The binder covers a long, mostly helical face of a bacterial mobilisation domain-containing protein from Prevotellaceae, where hydrophobic side chains lie among polar and charged ones. It is a 63-residue minibinder with two helices.

Target: MKEDRRTNRINLHLNNREMELFKAKAKNYRQMSAMIREAVAQFDDIGTVKRIESLNNLADLITNFNHEISKQGGNLNQITKRANELIYQSELNETYYKEVFLPQILLLQKTMKEIKKQQADIFKKLLNI

Starting binder: MLKLSKGGTTPEDLIEAAKQNEKQFNKIRKKFFDDVIPEVKKRSGDGEDSDELIKSIKKIFKS

Backbone model:
Amino acid sequence: MKEDRRTNRINLHLNNREMELFKAKAKNYRQMSAMIREAVAQFDDIGTVKRIESLNNLADLITNFNHEISKQGGNLNQITKRANELIYQSELNETYYKEVFLPQILLLQKTMKEIKKQQADIFKKLLNI
Amino acid sequence: MLKLSKGGTTPEDLIEAAKQNEKQFNKIRKKFFDDVIPEVKKRSGDGEDSDELIKSIKKIFKS
């Protein structure tokens, strides 16, 4: 039957270490090509694809998170800048700034630092999988 | 959503903007944690190692 014939060829370049590994894995096979065909047939493509897909999705999540945090950090900077302008224009009392406004800004800065640290700690854990 | 780059903004408007900014930081944090858990499960499977990793991630979120 014509569909059963092996008419396709691949070329595979191996360094010495890879060649010794292939030889070791093929010891119990009559031919190295038989070992390679069986290894591919037993290869779990679904698990590997899911793992690669998960890495890409995690990278996208981190990129989007950094973008959104940077955007809100920019908003925080503009709030601070406007408050300084109001002080300079004598439209914001310095006592009100120090007792009301500044504690809110410091809380925001602390929250942003906490969020960045939490993301960095999670990323370190995911790198160890 | 930034309307604070020009004059005419009151001190009360700045306080409200700061409160909204904090809400956005917390929303972004929650979304990140909620989205990370399913991806960890896809990568690690449903075994004891995956559950332990998810628990440690949840501890970080609560700290």
């Amino acid at each position: 039957m014509k569909e059963d014939r092996r008419t396709n060829r691949i070329n595979l370049h191996l360094n010495n270490r890879e060649m010794e590994l292939f030889k070791a894995k093929a010891k119990n096979y009559r031919q190295m090509s038989a070992m390679i065909r069986e290894a591919v047939a037993q290869f779990d493509d679904i698990g590997t694809v899911k793992r690669i897909e998960s890495l890409n999705n995690l990278a996208d999540l981190i990129t989007n998170f950094n973008h959104e945090i940077s955007k809100q950090g920019g908003n925080l900077n503009q709030i601070t800048k406007r408050a300084n302008e109001l002080i300079y224009q004598s439209e914001l009392n310095e006592t009100y700034y120090k007792e009301v406004f500044l504690p809110q800004i410091l809380l925001l800065q602390k929250t942003m630092k906490e969020i960045k640290k939490q993301q960095a700690d999670i990323f370190k854990k995911l790198l160890n999988i | 959503m930034l309307k604070l780059s020009k004059g005419g903004t009151t001190p009360e408007d700045l306080i409200e903007a700061a409160k909204q900014n904090e809400k956005q930081f917390n929303k972004i944090r929650k979304k990140f944690f909620d989205d990370v858990i399913p991806e960890v499960k896809k990568r690690s499977g449903d075994g004891e190692d995956s559950d332990e990793l998810i628990k440690s991630i949840k501890k970080i979120f609560k700290s």

All structures and effects described here come from computer prediction, and none from experiment.

## Round 1

The first mutation is arginine 29 to phenylalanine, in the binder's first helix, where the arginine rests against target Ile115. The variant is predicted to bind much more weakly and has no reliable pose. A rigid ring may be a poor substitute for a flexible, charged chain beside target Glu114 and Gln118.

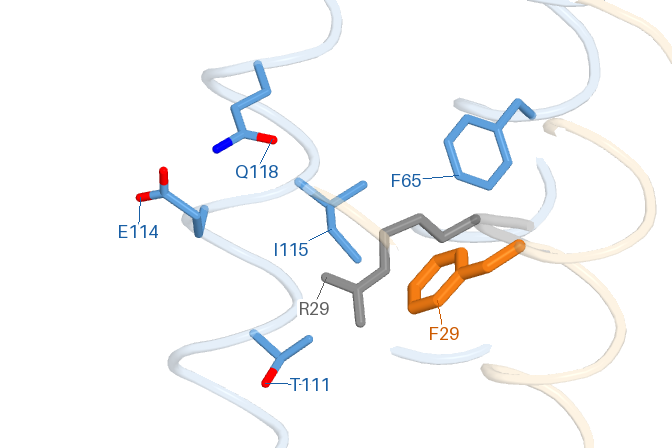
Arginine 29 to phenylalanine near target Glu114, Ile115 and Gln118, with the old side chain gray, the new one orange and the target blue. Each close-up shows one of several predicted models, with close polar atoms joined by dashes; a bond that most other predictions lack is treated as absent in the text.

## Round 2

Leucine 14 to tyrosine, arginine 29 to tryptophan and valine 36 to glutamate all alter the first helix. The leucine lies against target Arg82, Ala83 and Phe101, the arginine meets Ile115, and the valine grazes Leu61, Ile122 and Leu126. Predicted binding is far weaker, with no dependable placement. Either large ring, or the charge among hydrophobic residues, could be responsible.

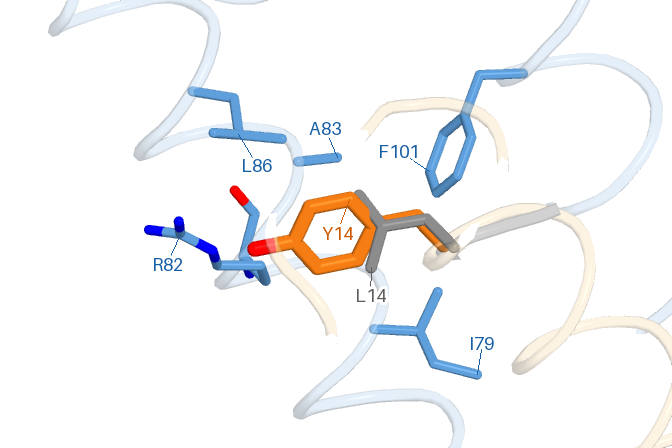
Leucine 14 to tyrosine, overlaid on the earlier pose, by target Arg82, Ala83 and Phe101.

## Round 3

Leucine 2 to alanine shortens a residue in the binder's opening loop that touches target Asn75. Predicted binding is about the same. Alanine makes no lasting contact, but binder Met1 takes over at Asn75, perhaps compensating.

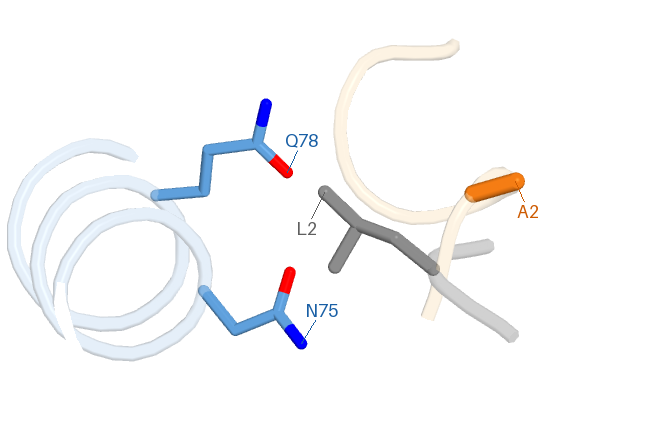
Leucine 2 to alanine near target Asn75 and Gln78.

## Round 4

Leucine 2 to serine puts a polar group in place of the same Asn75 contact. Again, expected binding hardly changes. Serine holds no steady contact and binder Met1 fills in, so the leucine appears dispensable.

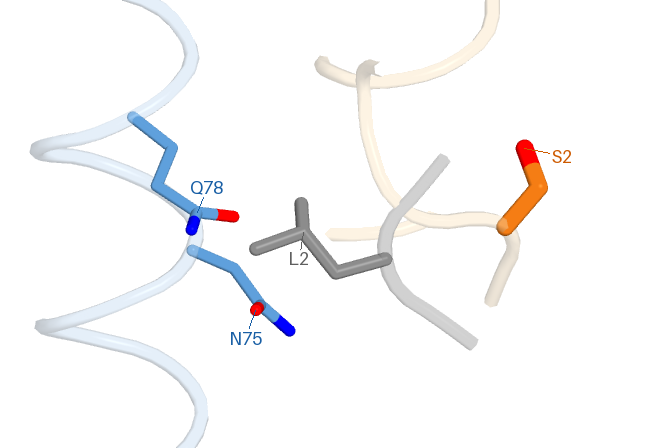
Leucine 2 to serine near target Asn75 and Gln78.

## Round 5

This round combines alanine 18 to glutamate, arginine 29 to glutamate and isoleucine 60 to methionine. The alanine brushes target Ile79 and Leu108, and the arginine meets Ile115. The second-helix isoleucine packs against target Gln118, Asp121, Ile122 and Lys125, with a backbone hydrogen bond to Gln118.

The design is predicted to bind much more weakly and cannot be placed with confidence. Burying a charge at 18 or putting an acid near target Glu114 might be costly, though neither is tested alone.

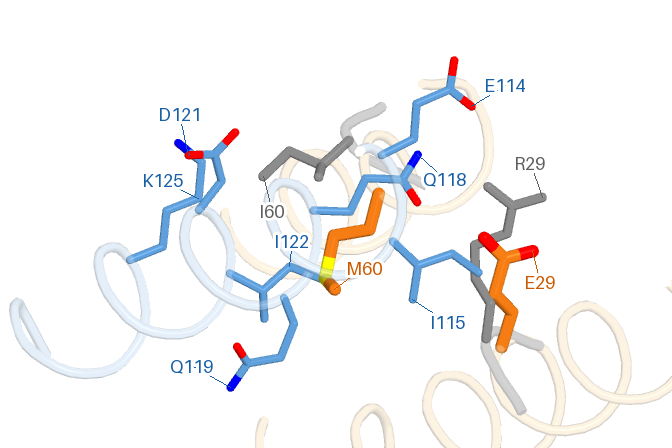
Isoleucine 60 to methionine and arginine 29 to glutamate, overlaid on the earlier pose, near target Glu114, Ile115, Gln118 and Ile122.

## Round 6

Glutamate 22 to aspartate shortens a first-helix side chain lying against target Leu107 and Leu108. The variant is predicted to bind more weakly. Aspartate keeps the charge but reaches only Leu108, suggesting that length matters here.

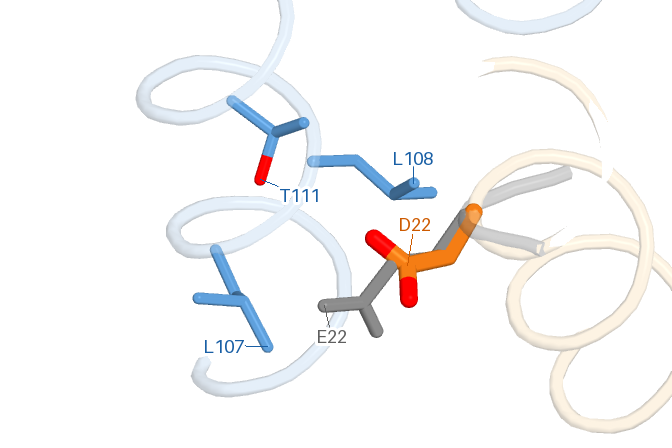
Glutamate 22 to aspartate beside target Leu107, Leu108 and Thr111.

## Round 7

Leucine 14 to phenylalanine enlarges the residue facing target Arg82, Ala83 and Phe101. Weaker binding is predicted. The ring leaves Arg82 and adds target Ile79, Leu86 and Leu92, while binder Pro11, Ile15 and Asn21 each lose a contact. Its bulk probably unsettles the neighboring packing.

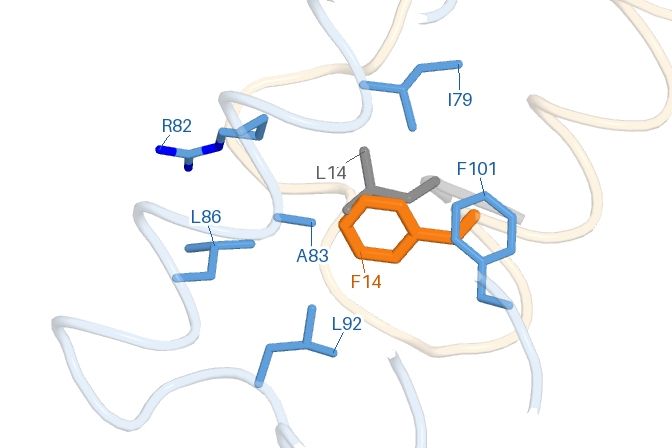
Leucine 14 to phenylalanine among target Ile79, Ala83, Leu86, Leu92 and Phe101.

## Round 8

The mutations are glutamine 24 to leucine, arginine 29 to lysine and phenylalanine 33 to tyrosine. The glutamine touches target Gln72 and the arginine Ile115, while the phenylalanine has no regular target partner. Modelled binding drops steeply, and the pose is uncertain. Losing the arginine may contribute, but the three effects cannot be separated.

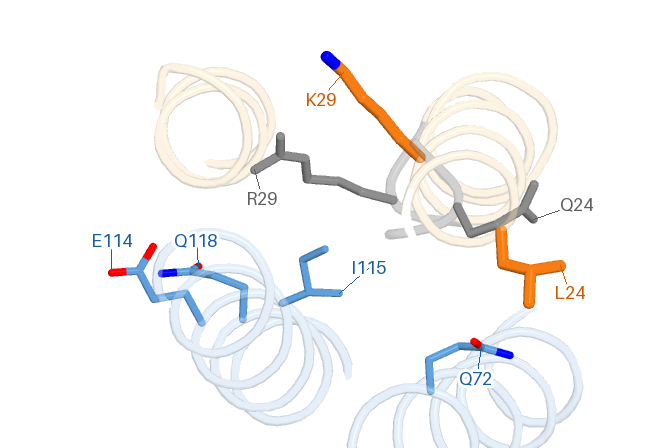
Arginine 29 to lysine and glutamine 24 to leucine near target Gln72, Glu114, Ile115 and Gln118.

## Round 9

Isoleucine 57 to threonine changes a second-helix residue that packs against target Ile122. This variant is predicted to bind much more weakly, without a trustworthy pose. Threonine is smaller and polar, so it likely covers this hydrophobic spot poorly.

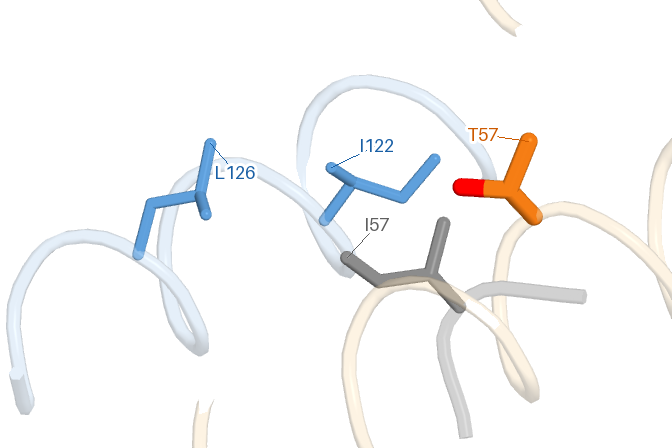
Isoleucine 57 to threonine, overlaid on the earlier pose, by target Ile122 and Leu126.

## Round 10

Serine 63 to proline replaces the binder's last residue, which only skims target Gln118. Predicted binding stays level. Proline makes no consistent contact, and this end of the chain probably contributes little.

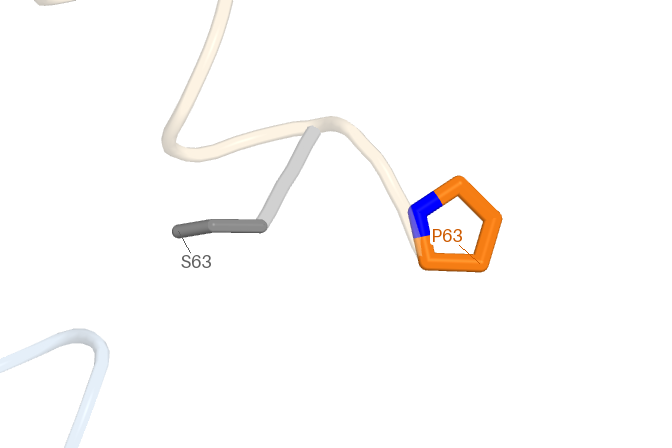
Serine 63 to proline, with the old binder overlaid on the new pose and no target residue near enough to draw.

## Round 11

Leucine 4 to alanine comes with leucine 14 to tryptophan and phenylalanine 33 to histidine. Binder Leu4 touches target Ile79, Leu14 meets Arg82, Ala83 and Phe101, and Phe33 has no steady partner. The combination is expected to bind far more weakly, and no convincing pose emerges. Crowding at 14 would fit round 7, although the other mutations may also matter.

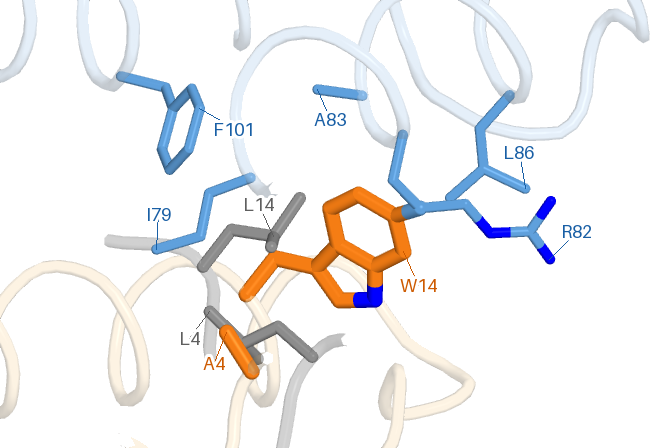
Leucine 14 to tryptophan and leucine 4 to alanine near target Ile79, Arg82, Ala83 and Phe101.

## Round 12

Here the mutations are isoleucine 15 to tyrosine, glutamate 39 to valine and isoleucine 60 to histidine. Binder Ile15 touches target Val100 and Phe101. Binder Glu39 hydrogen-bonds to target Ser54 and Asn57 and packs against Leu58, while binder Ile60 spans target Gln118, Asp121, Ile122 and Lys125.

Together they are predicted to weaken binding. Tyrosine keeps both partners, but valine touches only Ser54 and histidine only Gln118. The lost hydrogen bonds and packing are plausible causes.

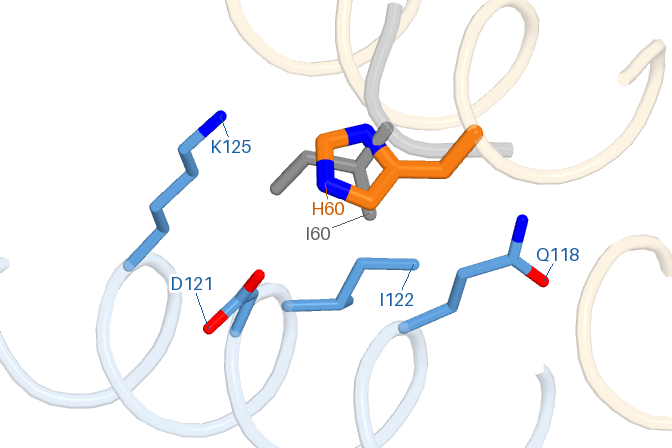
Isoleucine 60 to histidine by target Gln118, Asp121, Ile122 and Lys125.

## Round 13

Isoleucine 28 to asparagine makes a first-helix residue polar where it meets target Phe65, Glu68 and Ile69. Computed binding is essentially unchanged. Asparagine retains only Glu68, so the isoleucine's packing may be worth little, or shifts elsewhere may offset its loss.

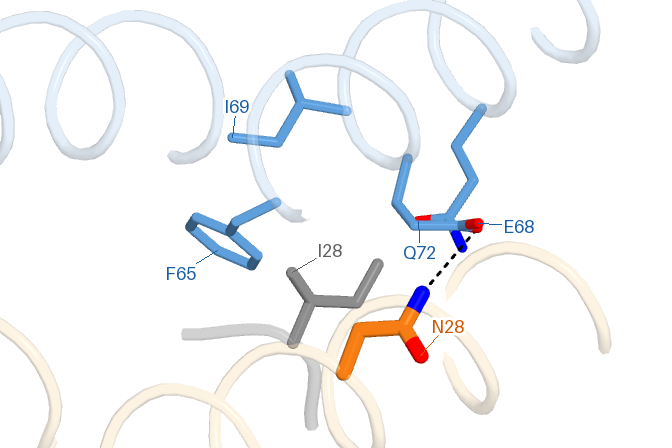
Isoleucine 28 to asparagine near target Phe65, Glu68, Ile69 and Gln72.

## Round 14

Asparagine 21 to leucine joins valine 36 to leucine and arginine 43 to serine. The asparagine hydrogen-bonds to target Gln72 and touches Leu108, and the valine grazes Leu61, Ile122 and Leu126. The arginine packs against target Leu55 and Ile129 and hydrogen-bonds to the latter's backbone, but lies near the like-charged Arg51.

The design is predicted to bind more tightly and becomes the running best, carrying all three mutations forward. Binder Leu21 contacts target Gln72, Asn75, Leu76, Ile79 and Leu108. Binder Leu36 settles against target Ile122, and the backbone of binder Ser43 hydrogen-bonds to target Ser54. Fuller hydrophobic packing and relief of charge repulsion may both help, but no mutation can be credited alone.

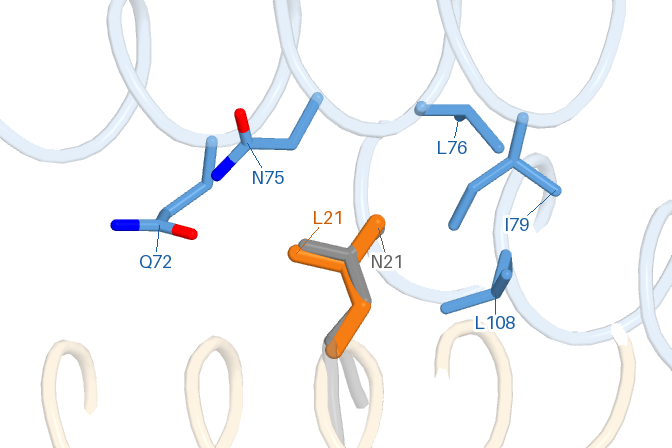
Asparagine 21 to leucine among target Gln72, Asn75, Leu76, Ile79 and Leu108.

## Round 15

Arginine 29 to lysine is now tried alone. In the running best, the arginine touches target Ile115, hydrogen-bonds to Gln118 and forms a salt bridge with Glu114. The lysine variant is predicted to bind more weakly. It keeps Ile115 and Gln118 but loses the salt bridge, so arginine's longer reach and broad charged tip seem to matter beyond charge alone.

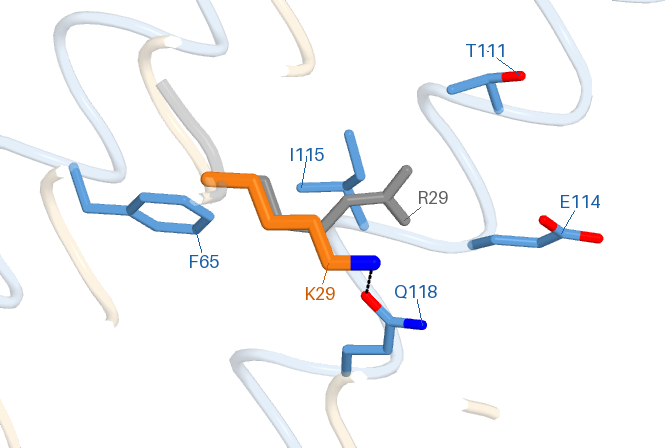
Arginine 29 to lysine beside target Glu114, Ile115 and Gln118.

## Round 16

Isoleucine 28 to lysine introduces a charge where the binder now touches target Phe65, Glu68, Ile69 and Gln72. Predicted binding is comparable to the running best. Lysine trades that packing for a salt bridge with Glu68, apparently an even exchange.

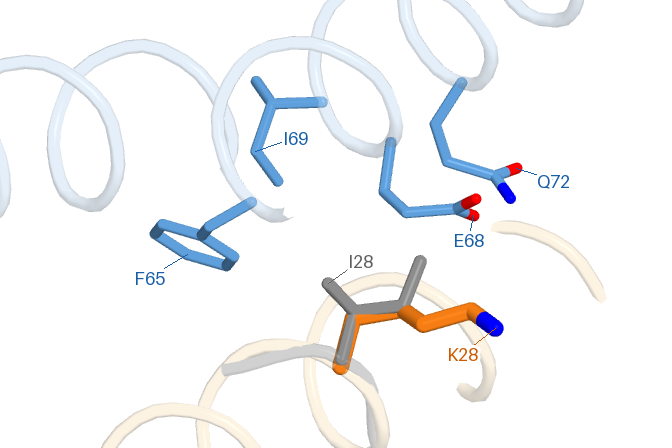
Isoleucine 28 to lysine near target Phe65, Glu68, Ile69 and Gln72.

## Round 17

This round brings leucine 2 to valine, leucine 21 to methionine and aspartate 35 to arginine. Binder Leu2 touches target Asn75, Leu21 fills the site around Leu76, Ile79 and Leu108, and Asp35 meets Leu61. The prediction is for weaker binding. Valine loses Asn75, methionine loses Ile79, and arginine keeps Leu61. Since position 2 tolerated earlier changes, poorer packing at 21 or the charge reversal at 35 is the likelier cause.

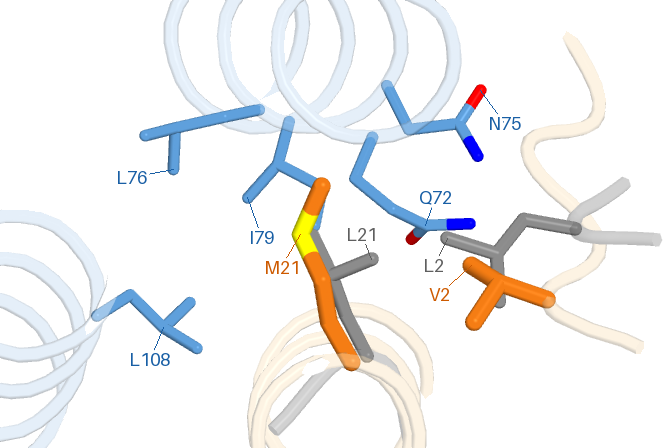
Leucine 21 to methionine and leucine 2 to valine near target Asn75, Leu76, Ile79 and Leu108.

## Round 18

Isoleucine 28 to methionine places an unbranched side chain at the contact with target Phe65, Glu68, Ile69 and Gln72. The variant is predicted to bind more tightly and becomes the running best. Methionine keeps those partners and also reaches target Ile115, probably because it is long and flexible as well as hydrophobic.

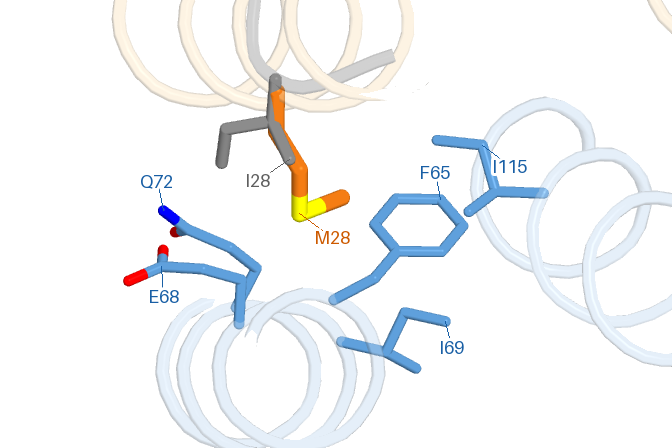
Isoleucine 28 to methionine among target Phe65, Glu68, Ile69, Gln72 and Ile115.

## The resulting design

The best design overall carries asparagine 21 to leucine, isoleucine 28 to methionine, valine 36 to leucine and arginine 43 to serine. It has a confidently modelled interface and is predicted to bind much more tightly than the starting binder.

Final binder: MLKLSKGGTTPEDLIEAAKQLEKQFNKMRKKFFDDLIPEVKKSSGDGEDSDELIKSIKKIFKS

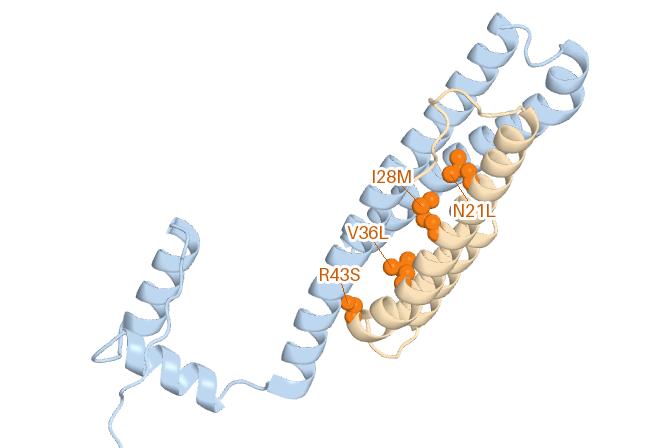
The final complex, with the target pale blue, the binder pale orange and the mutated side chains as orange spheres.

## What the target wants

The predictions favor nonpolar, non-aromatic side chains at several binder positions: leucine at 14 by target Phe101, methionine at 28 reaching from target Phe65 to Ile115, and isoleucine at 57 against target Ile122. Leucines at 21 and 36 and serine at 43 are favored as a set. Binder Phe25, Phe32 and Ile60 also pack broadly in the model, though none is tested alone.

Among polar binder residues, the predictions favor arginine at 29 for target Glu114 and Gln118, and glutamate at 22 for its reach to target Leu107. Binder Glu39, which hydrogen-bonds to target Ser54 and Asn57, also looks worth keeping. Positions 2 and 63 appear tolerant. The changes to avoid, by these predictions, are aromatic rings at 14, replacing the arginine at 29, shortening 22 and putting a small polar residue at 57.